The starting design is a 63-residue minibinder that sits against a DUF3109 domain-containing protein from Flavobacteriales. All structures here are computed, and every change in binding is an estimate that no experiment has tested.

Target sequence: MVEIEDKIISDELFEKKFVCDLQKCKGGCCVEGDSGAPLKSKEIREIAKNLSIIKSEMSTKGLSAIKNNDFHYVDSDGEKVTKLVDGKECVFVVFDENNIAKCSIESAYRKNKINFNKPISCHLYPVRVKKYDSFTSINVDSWHICKPACECGTELNVPVFKFLKDAIIRSWGLDFFNHLDFIYNDFFNKKN

Starting binder: NPDLPSIRIRASEYPKHRAVIRRVLRENPDRKSITLLIKGGEIAMIFSNRDLYRKVRDALARQ

Predicted structure:
């Protein structure tokens, strides 16, 4: 266990190897979840602001599911989440010619059409974040559909926190990422 | 747990101890027994394995 200020961090952030290999997993993590992607109130506003542009990247099924611009709802746990197509994939999922699931919000962002990337909950996956009254827990989800990503990460010797550098900086800043990198190099990385 | 032994090093002084700490930890792999706390310019290692604590403590004292 590692503690940095108010964050309690699983050792798996440093020990688990993970690189997303879309050719093997086909984006299954985005499709096979039981509910939509968690959204913060700020993210709902950013998606709503850019929705007309995001729609240009969406599938016909996704567009039909949000015909009244109703892209989110409150699930049974009280969590604000993205809507699903027929109870399965997120409304923003699009399949490319190789049947790889991709996010329409991320596609618009990478094309420089909008300044908002996919929801942070999706960007941080497989990292899971839970905020408590006095601390934040940072853990790594263990889900069988992502085994190919773990295999690829092991082959490349890439710990999950390095794969998620941009998401971690987006969430907690560069100084926090530099603390993680320091801890990894001195306490987890056997090459040093 | 406040009763666990700890080694606390100012972050500014850590570089001079780094090689000794890393050698002892490499020779005695038990990472799960160590909680790292980084706060207020201090690096603390909190040990649930007292034998490993003593090995690190003694190695630091000998340098």
């Amino acid at each position: 266990m590692v503690e940095i200020e108010d964050k309690i961090i699983s050792d798996e952030l440093f020990e688990k190897k993970f690189v997303c290999d879309l050719q093997k997993c086909k984006g299954g993590c985005c499709v096979e979840g039981d509910s939509g992607a968690p959204l913060k109130s700020k993210e709902i506003r950013e998606i709503a602001k850019n929705l007309s542009i995001i729609k240009s990247e969406m599938s016909t099924k996704g567009l039909s599911a949000i015909k009244n611009n109703d892209f989110h709802y409150v699930d049974s746990d009280g969590e604000k989440v993205t809507k699903l197509v027929d109870g399965k994939e997120c409304v923003f999922v699009v399949f490319d010619e190789n049947n790889i699931a991709k996010c329409s919000i991320e596609s618009a962002y990478r094309k420089n059409k909008i300044n908002f990337n996919k929801p942070i909950s999706c960007h941080l996956y497989p990292v899971r974040v839970k905020k408590y009254d006095s601390f934040t827990s940072i853990n790594v989800d263990s889900w069988h559909i992502c085994k190919p990503a773990c295999e690829c990460g092991t082959e490349l010797n890439v710990p999950v926190f390095k794969f998620l550098k941009d998401a971690i900086i987006r969430s907690w800043g560069l100084d926090f990422f530099n603390h993680l990198d320091f801890i990894y190099n001195d306490f987890f990385n056997k090459k040093n | 747990n406040p009763d666990l032994p700890s080694i606390r090093i100012r972050a500014s002084e850590y570089p001079k101890h780094r090689a000794v700490i890393r050698r002892v930890l490499r020779e005695n792999p038990d990472r799960k027994s160590i909680t790292l706390l980084i706060k207020g310019g201090e690096i603390a290692m909190i040990f649930s394995n007292r034998d490993l604590y003593r090995k690190v403590r003694d190695a630091l004292a000998r340098q």

The binder's second strand pairs with the target's N-terminal stretch, through backbone hydrogen bonds from binder Leu36 and Ile38 to target Met1, Glu3 and Glu5. The binder's first helix lies against a target helix that presents Phe182, Asp186 and Phe187, and a binder loop reaches target Asp11 and Phe188.

## Arg22 to Asn

Problem: What happens when binder Arg22, in the first helix, becomes Asn?

Solution: The mutant is predicted to bind more weakly than the reference, the best design so far. Arg22 rests against target Asp186 and Asn192 and hydrogen bonds to the Asn192 backbone. The mutant cannot be placed reliably, perhaps because Asn lacks that reach and charge.

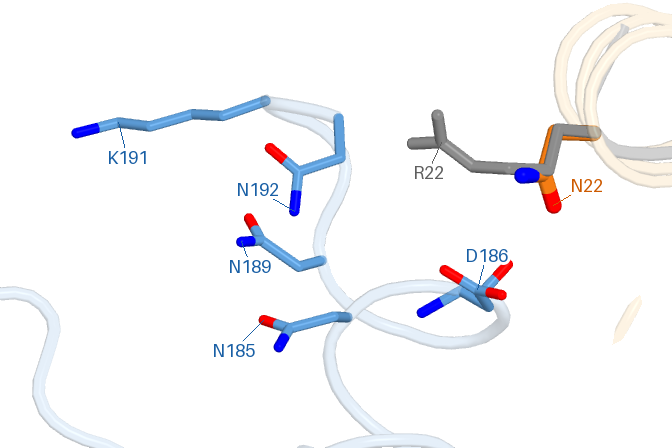
Arg22 to Asn on the reference pose, with the old side chain gray, the new one orange, and target residues including Asp186 and Asn192 blue. Here and below, any dashes link polar atoms that lie close in one sampled model; the text follows the consensus of the predictions, so the two can differ.

## Leu25 to Lys

Problem: How does the edit Leu25 to Lys, further along that helix, fare?

Solution: Computed binding goes down. Leu25 lies against target Phe187, and with Lys the binding arrangement is uncertain. A charged tip probably suits this nonpolar contact less well.

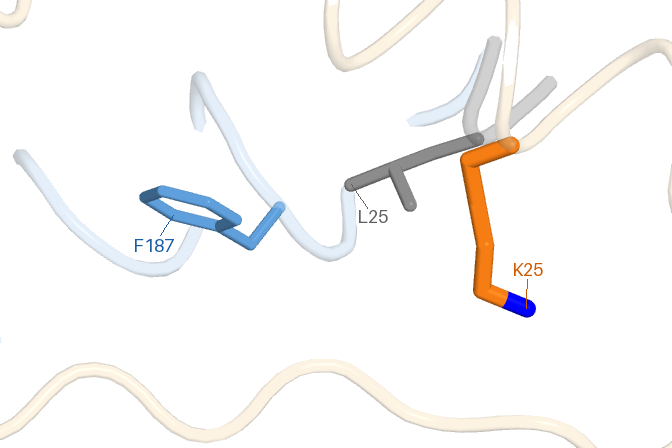
Leu25 to Lys on the reference pose, beside target Phe187.

## Ile38 to Lys

Problem: What does Ile38 to Lys do in the binder's second strand?

Solution: It ranks lower. Besides pairing with the target backbone, Ile38 touches target Phe182 and Ile183. No dependable pose emerges with Lys, which would likely have to bury its charge there.

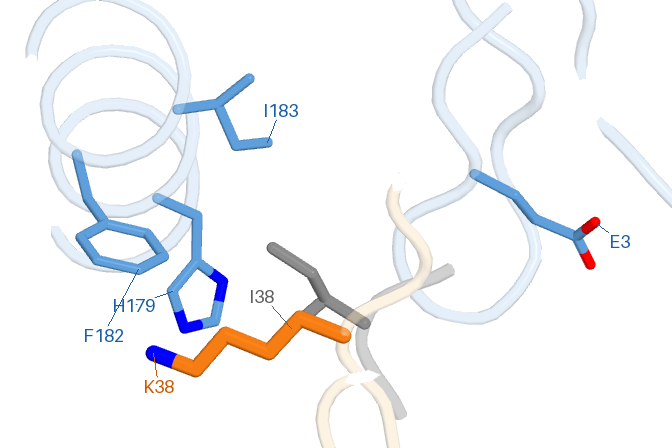
Ile38 to Lys on the reference pose, with target Glu3, His179, Phe182 and Ile183.

## Lys39 to Arg

Problem: Does the neighboring binder edit, Lys39 to Arg, change anything?

Solution: Computed binding stays about level, so Lys stays. Lys39 only grazes target Glu5, whereas Arg forms a salt bridge with target Glu3 and a hydrogen bond to the Glu5 backbone. Binder Arg22 meanwhile loses its hydrogen bond to target Asn192, which may offset the gain.

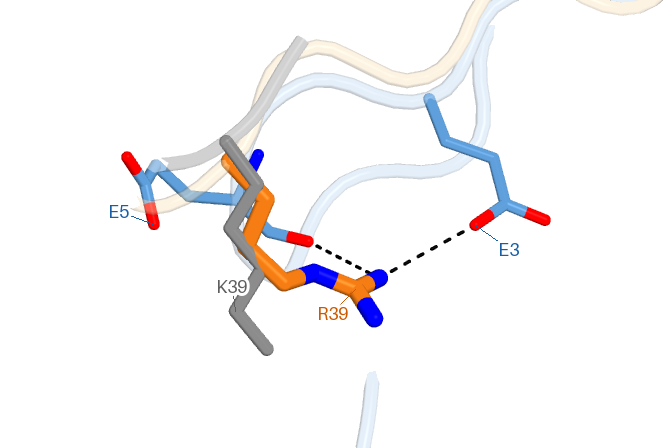
Lys39 to Arg, with target Glu3 and Glu5.

## Ile38 to Thr

Problem: What if binder Ile38 becomes the smaller, uncharged Thr?

Solution: This mutant is predicted to bind more weakly, and its placement is doubtful. Thr keeps the branched shape that suits a strand, but presumably offers target Phe182 and Ile183 too little nonpolar surface.

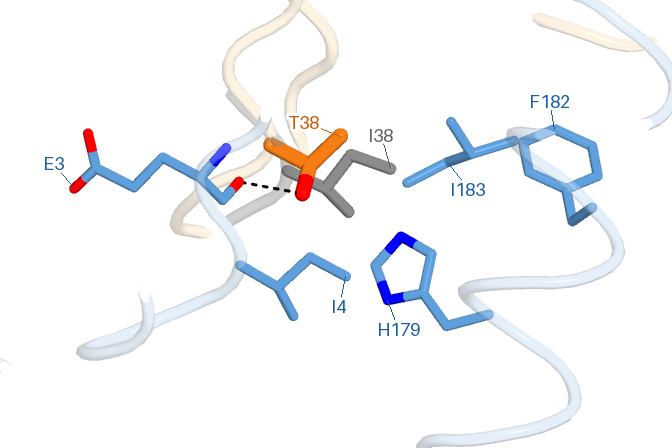
Ile38 to Thr, with target Ile4, His179, Phe182 and Ile183.

## Arg31 to Val

Problem: How does the design respond to Arg31 to Val in the binder's loop?

Solution: Computed binding goes down. Arg31 makes a salt bridge with target Asp11 and leans on target Phe188. The mutant has no trustworthy pose, and short, neutral Val could not supply that charge pair.

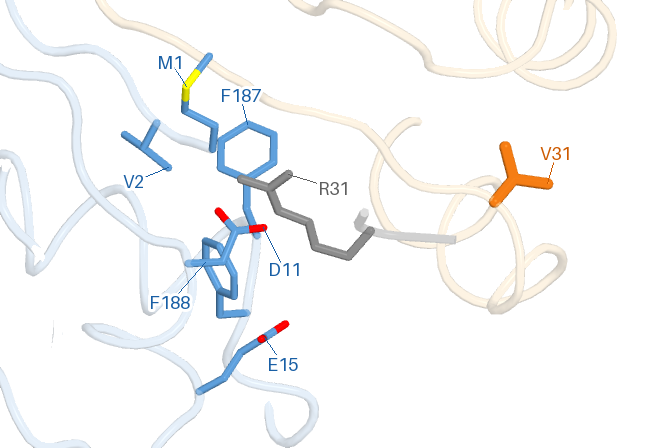
Arg31 to Val on the reference pose, with target residues including Asp11 and Phe188.

## Ile38 to Arg

Problem: Where does the binder edit Ile38 to Arg rank?

Solution: It ranks lower than the reference. Its contacts are uncertain, but a long, charged side chain seems a poor match for target Phe182 and Ile183, where Ile fits.

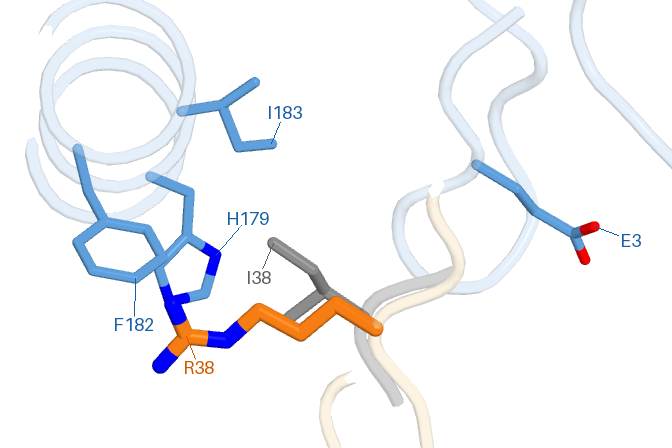
Ile38 to Arg, with target Glu3, His179, Phe182 and Ile183.

## Arg31 to Glu

Problem: What follows from reversing a binder charge with Arg31 to Glu?

Solution: Weaker binding is predicted, with no clear docking arrangement. Glu would put a negative charge near target Asp11, plausibly turning the former attraction into repulsion.

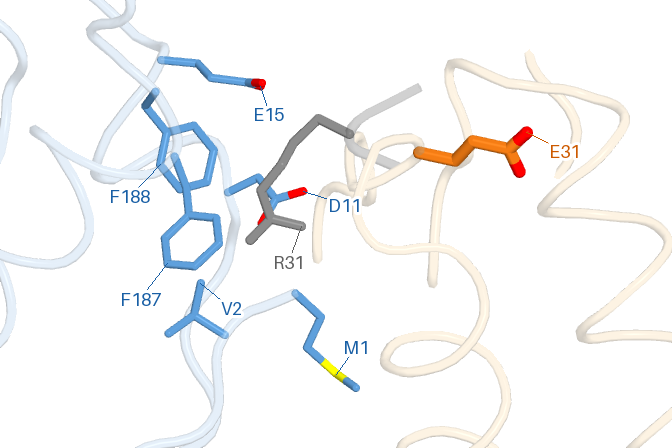
Arg31 to Glu, with target residues including Asp11, Glu15 and Phe188.

## Leu36 to Ser

Problem: What is the effect of Leu36 to Ser in the binder's pairing strand?

Solution: The mutant ranks lower. Leu36 pairs with the backbone of target Met1 and Glu3 while touching target Val2 and Phe187. Ser could make the same backbone bonds, yet its pose is unresolved, suggesting that the nonpolar side chain matters too.

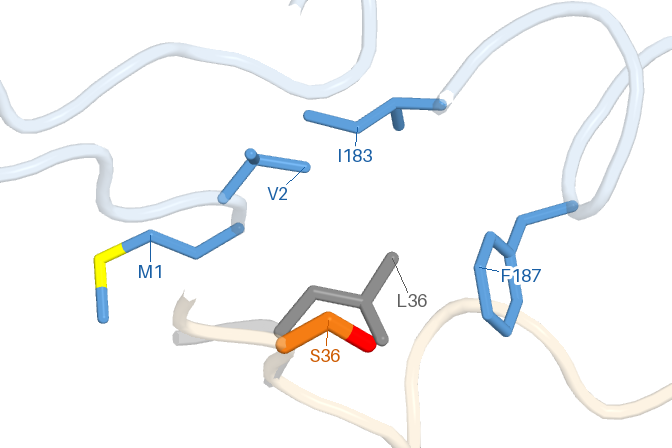
Leu36 to Ser on the reference pose, with target Met1, Val2, Ile183 and Phe187.

## Leu37 to Val

Problem: What does Leu37 to Val do in the same strand?

Solution: The mutant is predicted to bind far more tightly and becomes the reference. Both side chains touch target Glu3, but binder Gly40 now adds a backbone hydrogen bond to target Glu5. Val favors strand geometry and may help extend the pairing, though the contacts alone hardly explain so large a gain.

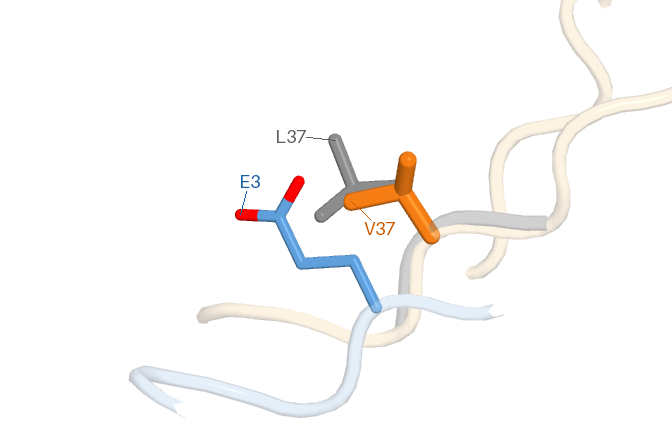
Leu37 to Val, beside target Glu3.

## Arg31 to Gly

Problem: With Val37 carried forward, how does the binder edit Arg31 to Gly fare?

Solution: Computed binding goes down sharply. The salt bridge to target Asp11 and the packing against Phe188 disappear, and Gly makes no lasting contact in their place. It may also loosen the loop.

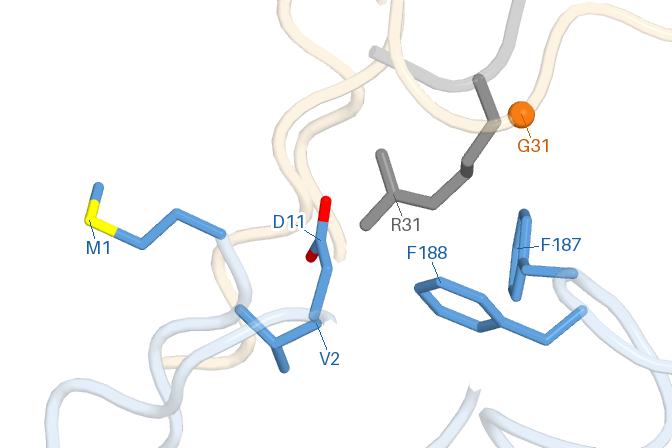
Arg31 to Gly, with target residues including Asp11 and Phe188.

## Leu25 to Asn

Problem: What if binder Leu25 becomes Asn, a polar residue of similar size?

Solution: The mutant ranks far lower and cannot be positioned with confidence. Taken with the Lys mutant, this suggests that target Phe187 prefers a nonpolar partner here.

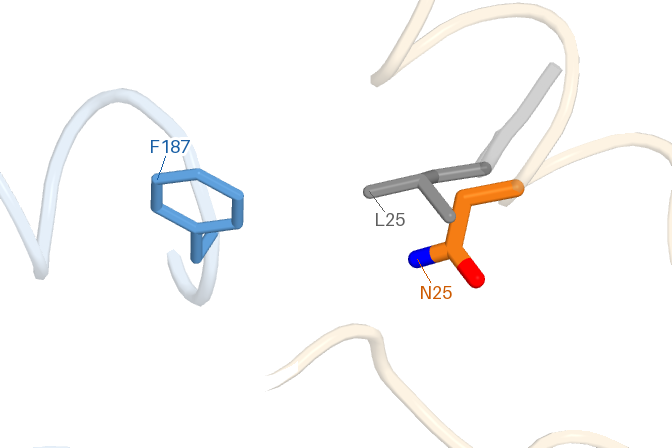
Leu25 to Asn on the reference pose, beside target Phe187.

## Tyr14 to Arg

Problem: How does Tyr14 to Arg, in the binder's first helix, affect binding?

Solution: The mutant is predicted to bind much more weakly. Tyr14 lies against target Phe182 and hydrogen bonds to Asp186. Arg holds no consistent contact and the binder sits differently, so the ring may help set its orientation.

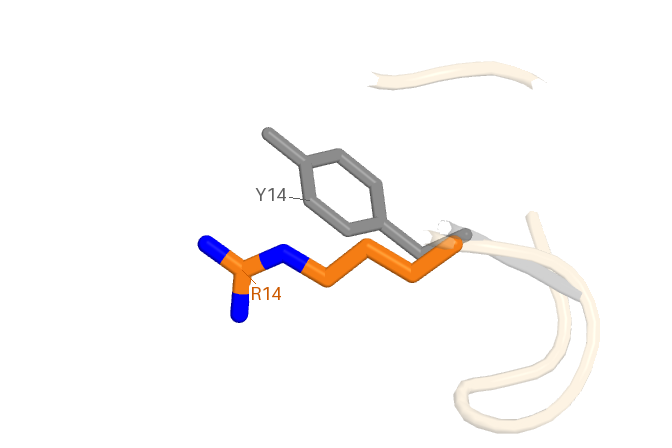
Tyr14 to Arg, with the old binder laid onto the mutant's pose and no target residue near enough to draw.

## Arg18 to Tyr

Problem: One helical turn along, what comes of Arg18 to Tyr?

Solution: Computed binding goes down steeply. Binder Arg18 forms a salt bridge with target Asp186. The mutant's placement is unreliable, probably because neutral, bulky Tyr cannot replace that pairing.

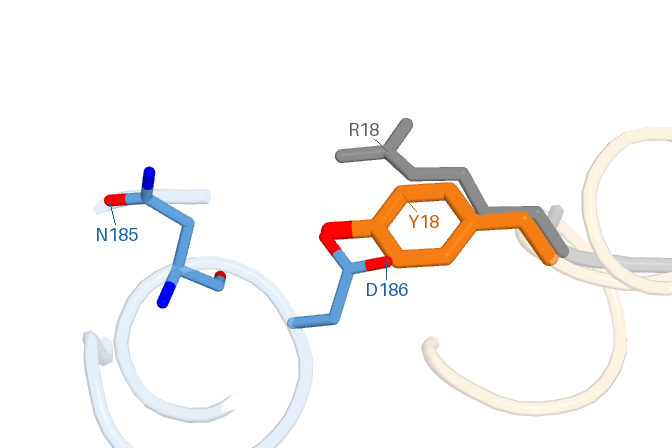
Arg18 to Tyr on the reference pose, with target Asn185 and Asp186.

## Arg22 to Asn with Val37

Problem: How does Arg22 to Asn behave now that the binder carries Val37?

Solution: It ranks far lower than this reference, again without a convincing pose. The strand edit apparently does not make up for Arg22's reach to target Asp186 and Asn192.

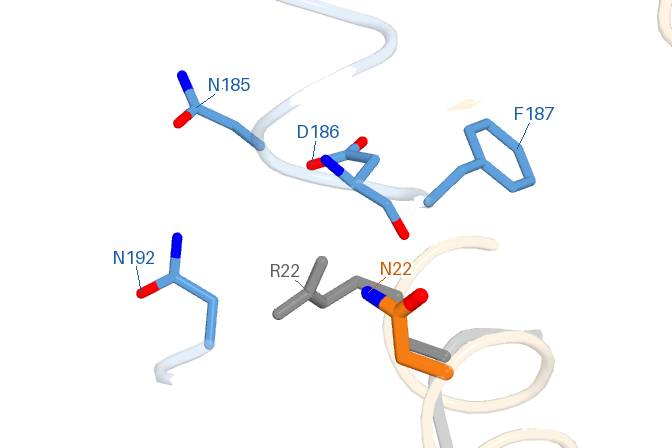
Arg22 to Asn on the reference pose, with target Asn185, Asp186, Phe187 and Asn192.

## Ala11 to Leu

Problem: What does Ala11 to Leu do near the start of the binder's first helix?

Solution: Computed binding goes up, and Leu11 joins the reference. Ala has no regular contact with the target, whereas Leu reaches Phe182. Binder Ile38 also gains contacts with target Ile4 and His179, and binder Ile43 with target Phe187. The larger side chain seems to extend the hydrophobic interface.

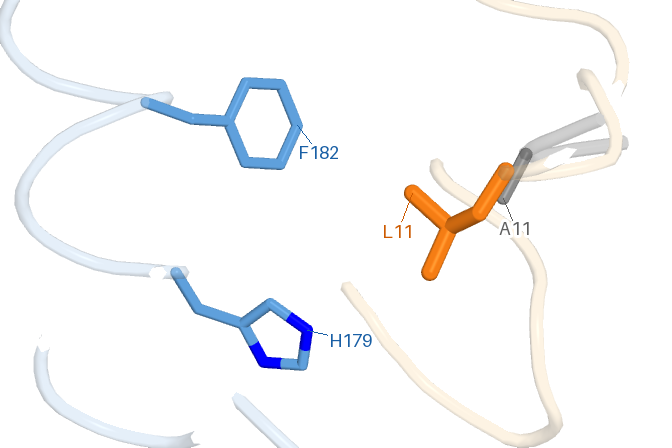
Ala11 to Leu, with target His179 and Phe182.

## Tyr14 to His

Problem: What happens when binder Tyr14 becomes His?

Solution: The mutant ranks about the same, and the reference keeps Tyr. His likewise touches target Phe182 and Asp186 and hydrogen bonds to Asp186, so either polar ring appears to serve. Elsewhere, binder Arg22 gains a hydrogen bond to the backbone of target Asn185, while binder Lys39 loses touch with target Glu5.

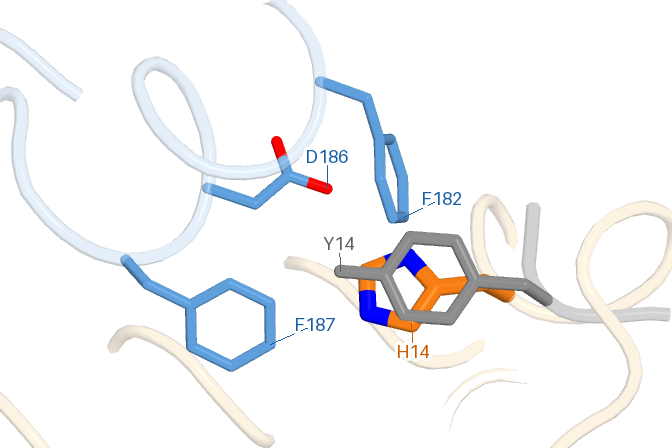
Tyr14 to His, with target Phe182, Asp186 and Phe187.

## Met45 to Phe

Problem: How does Met45 to Phe fare in the binder's third strand?

Solution: It is predicted to bind more tightly and becomes the reference. Both residues meet target Phe187, but a rigid aromatic ring may fit it better than flexible Met. Binder Arg22 also gains a hydrogen bond to the backbone of target Asp186, while binder Ile38 loses its contact with target Ile4.

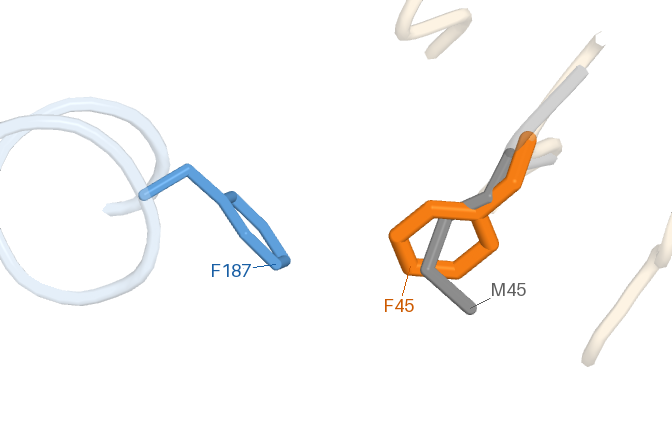
Met45 to Phe, beside target Phe187.

## What this target wants

The best design carries Ala11 to Leu, Leu37 to Val and Met45 to Phe. It ranks far higher than the start, and its interface is modeled with confidence.

Final binder: NPDLPSIRIRLSEYPKHRAVIRRVLRENPDRKSITLVIKGGEIAFIFSNRDLYRKVRDALARQ

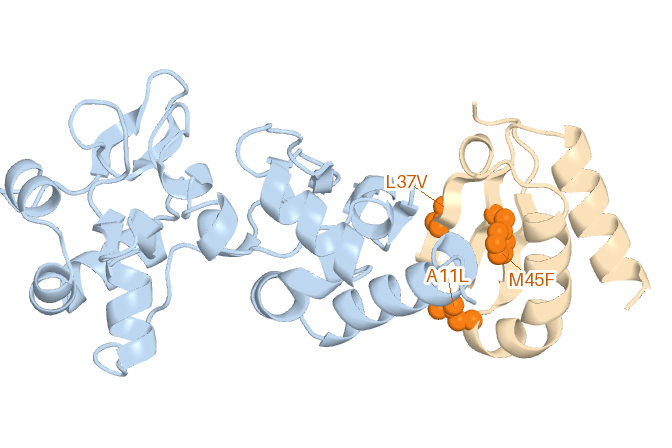
The whole final complex, with the target pale blue, the binder pale orange and side chains that differ from the start as orange spheres.

The predictions favor a binder strand paired with the target's N-terminal backbone, with Val rather than Leu at binder position 37. They also favor nonpolar cover for the target's Phe182, Ile183 and Phe187, supplied by binder Leu11, Leu25, Leu36, Ile38 and Phe45. Binder Ile43 shares this surface, though no mutant tests it.

Around that core, they favor long, positive side chains: binder Arg18 and Arg22 at target Asp186, and binder Arg31 at target Asp11. Binder position 14 suits a ring that can hydrogen bond, Tyr or His, and position 39 accepts Lys or Arg. The predictions argue against polar or charged residues at binder positions 25, 36 and 38, against Arg at 14, and against giving up the arginines at 18, 22 and 31.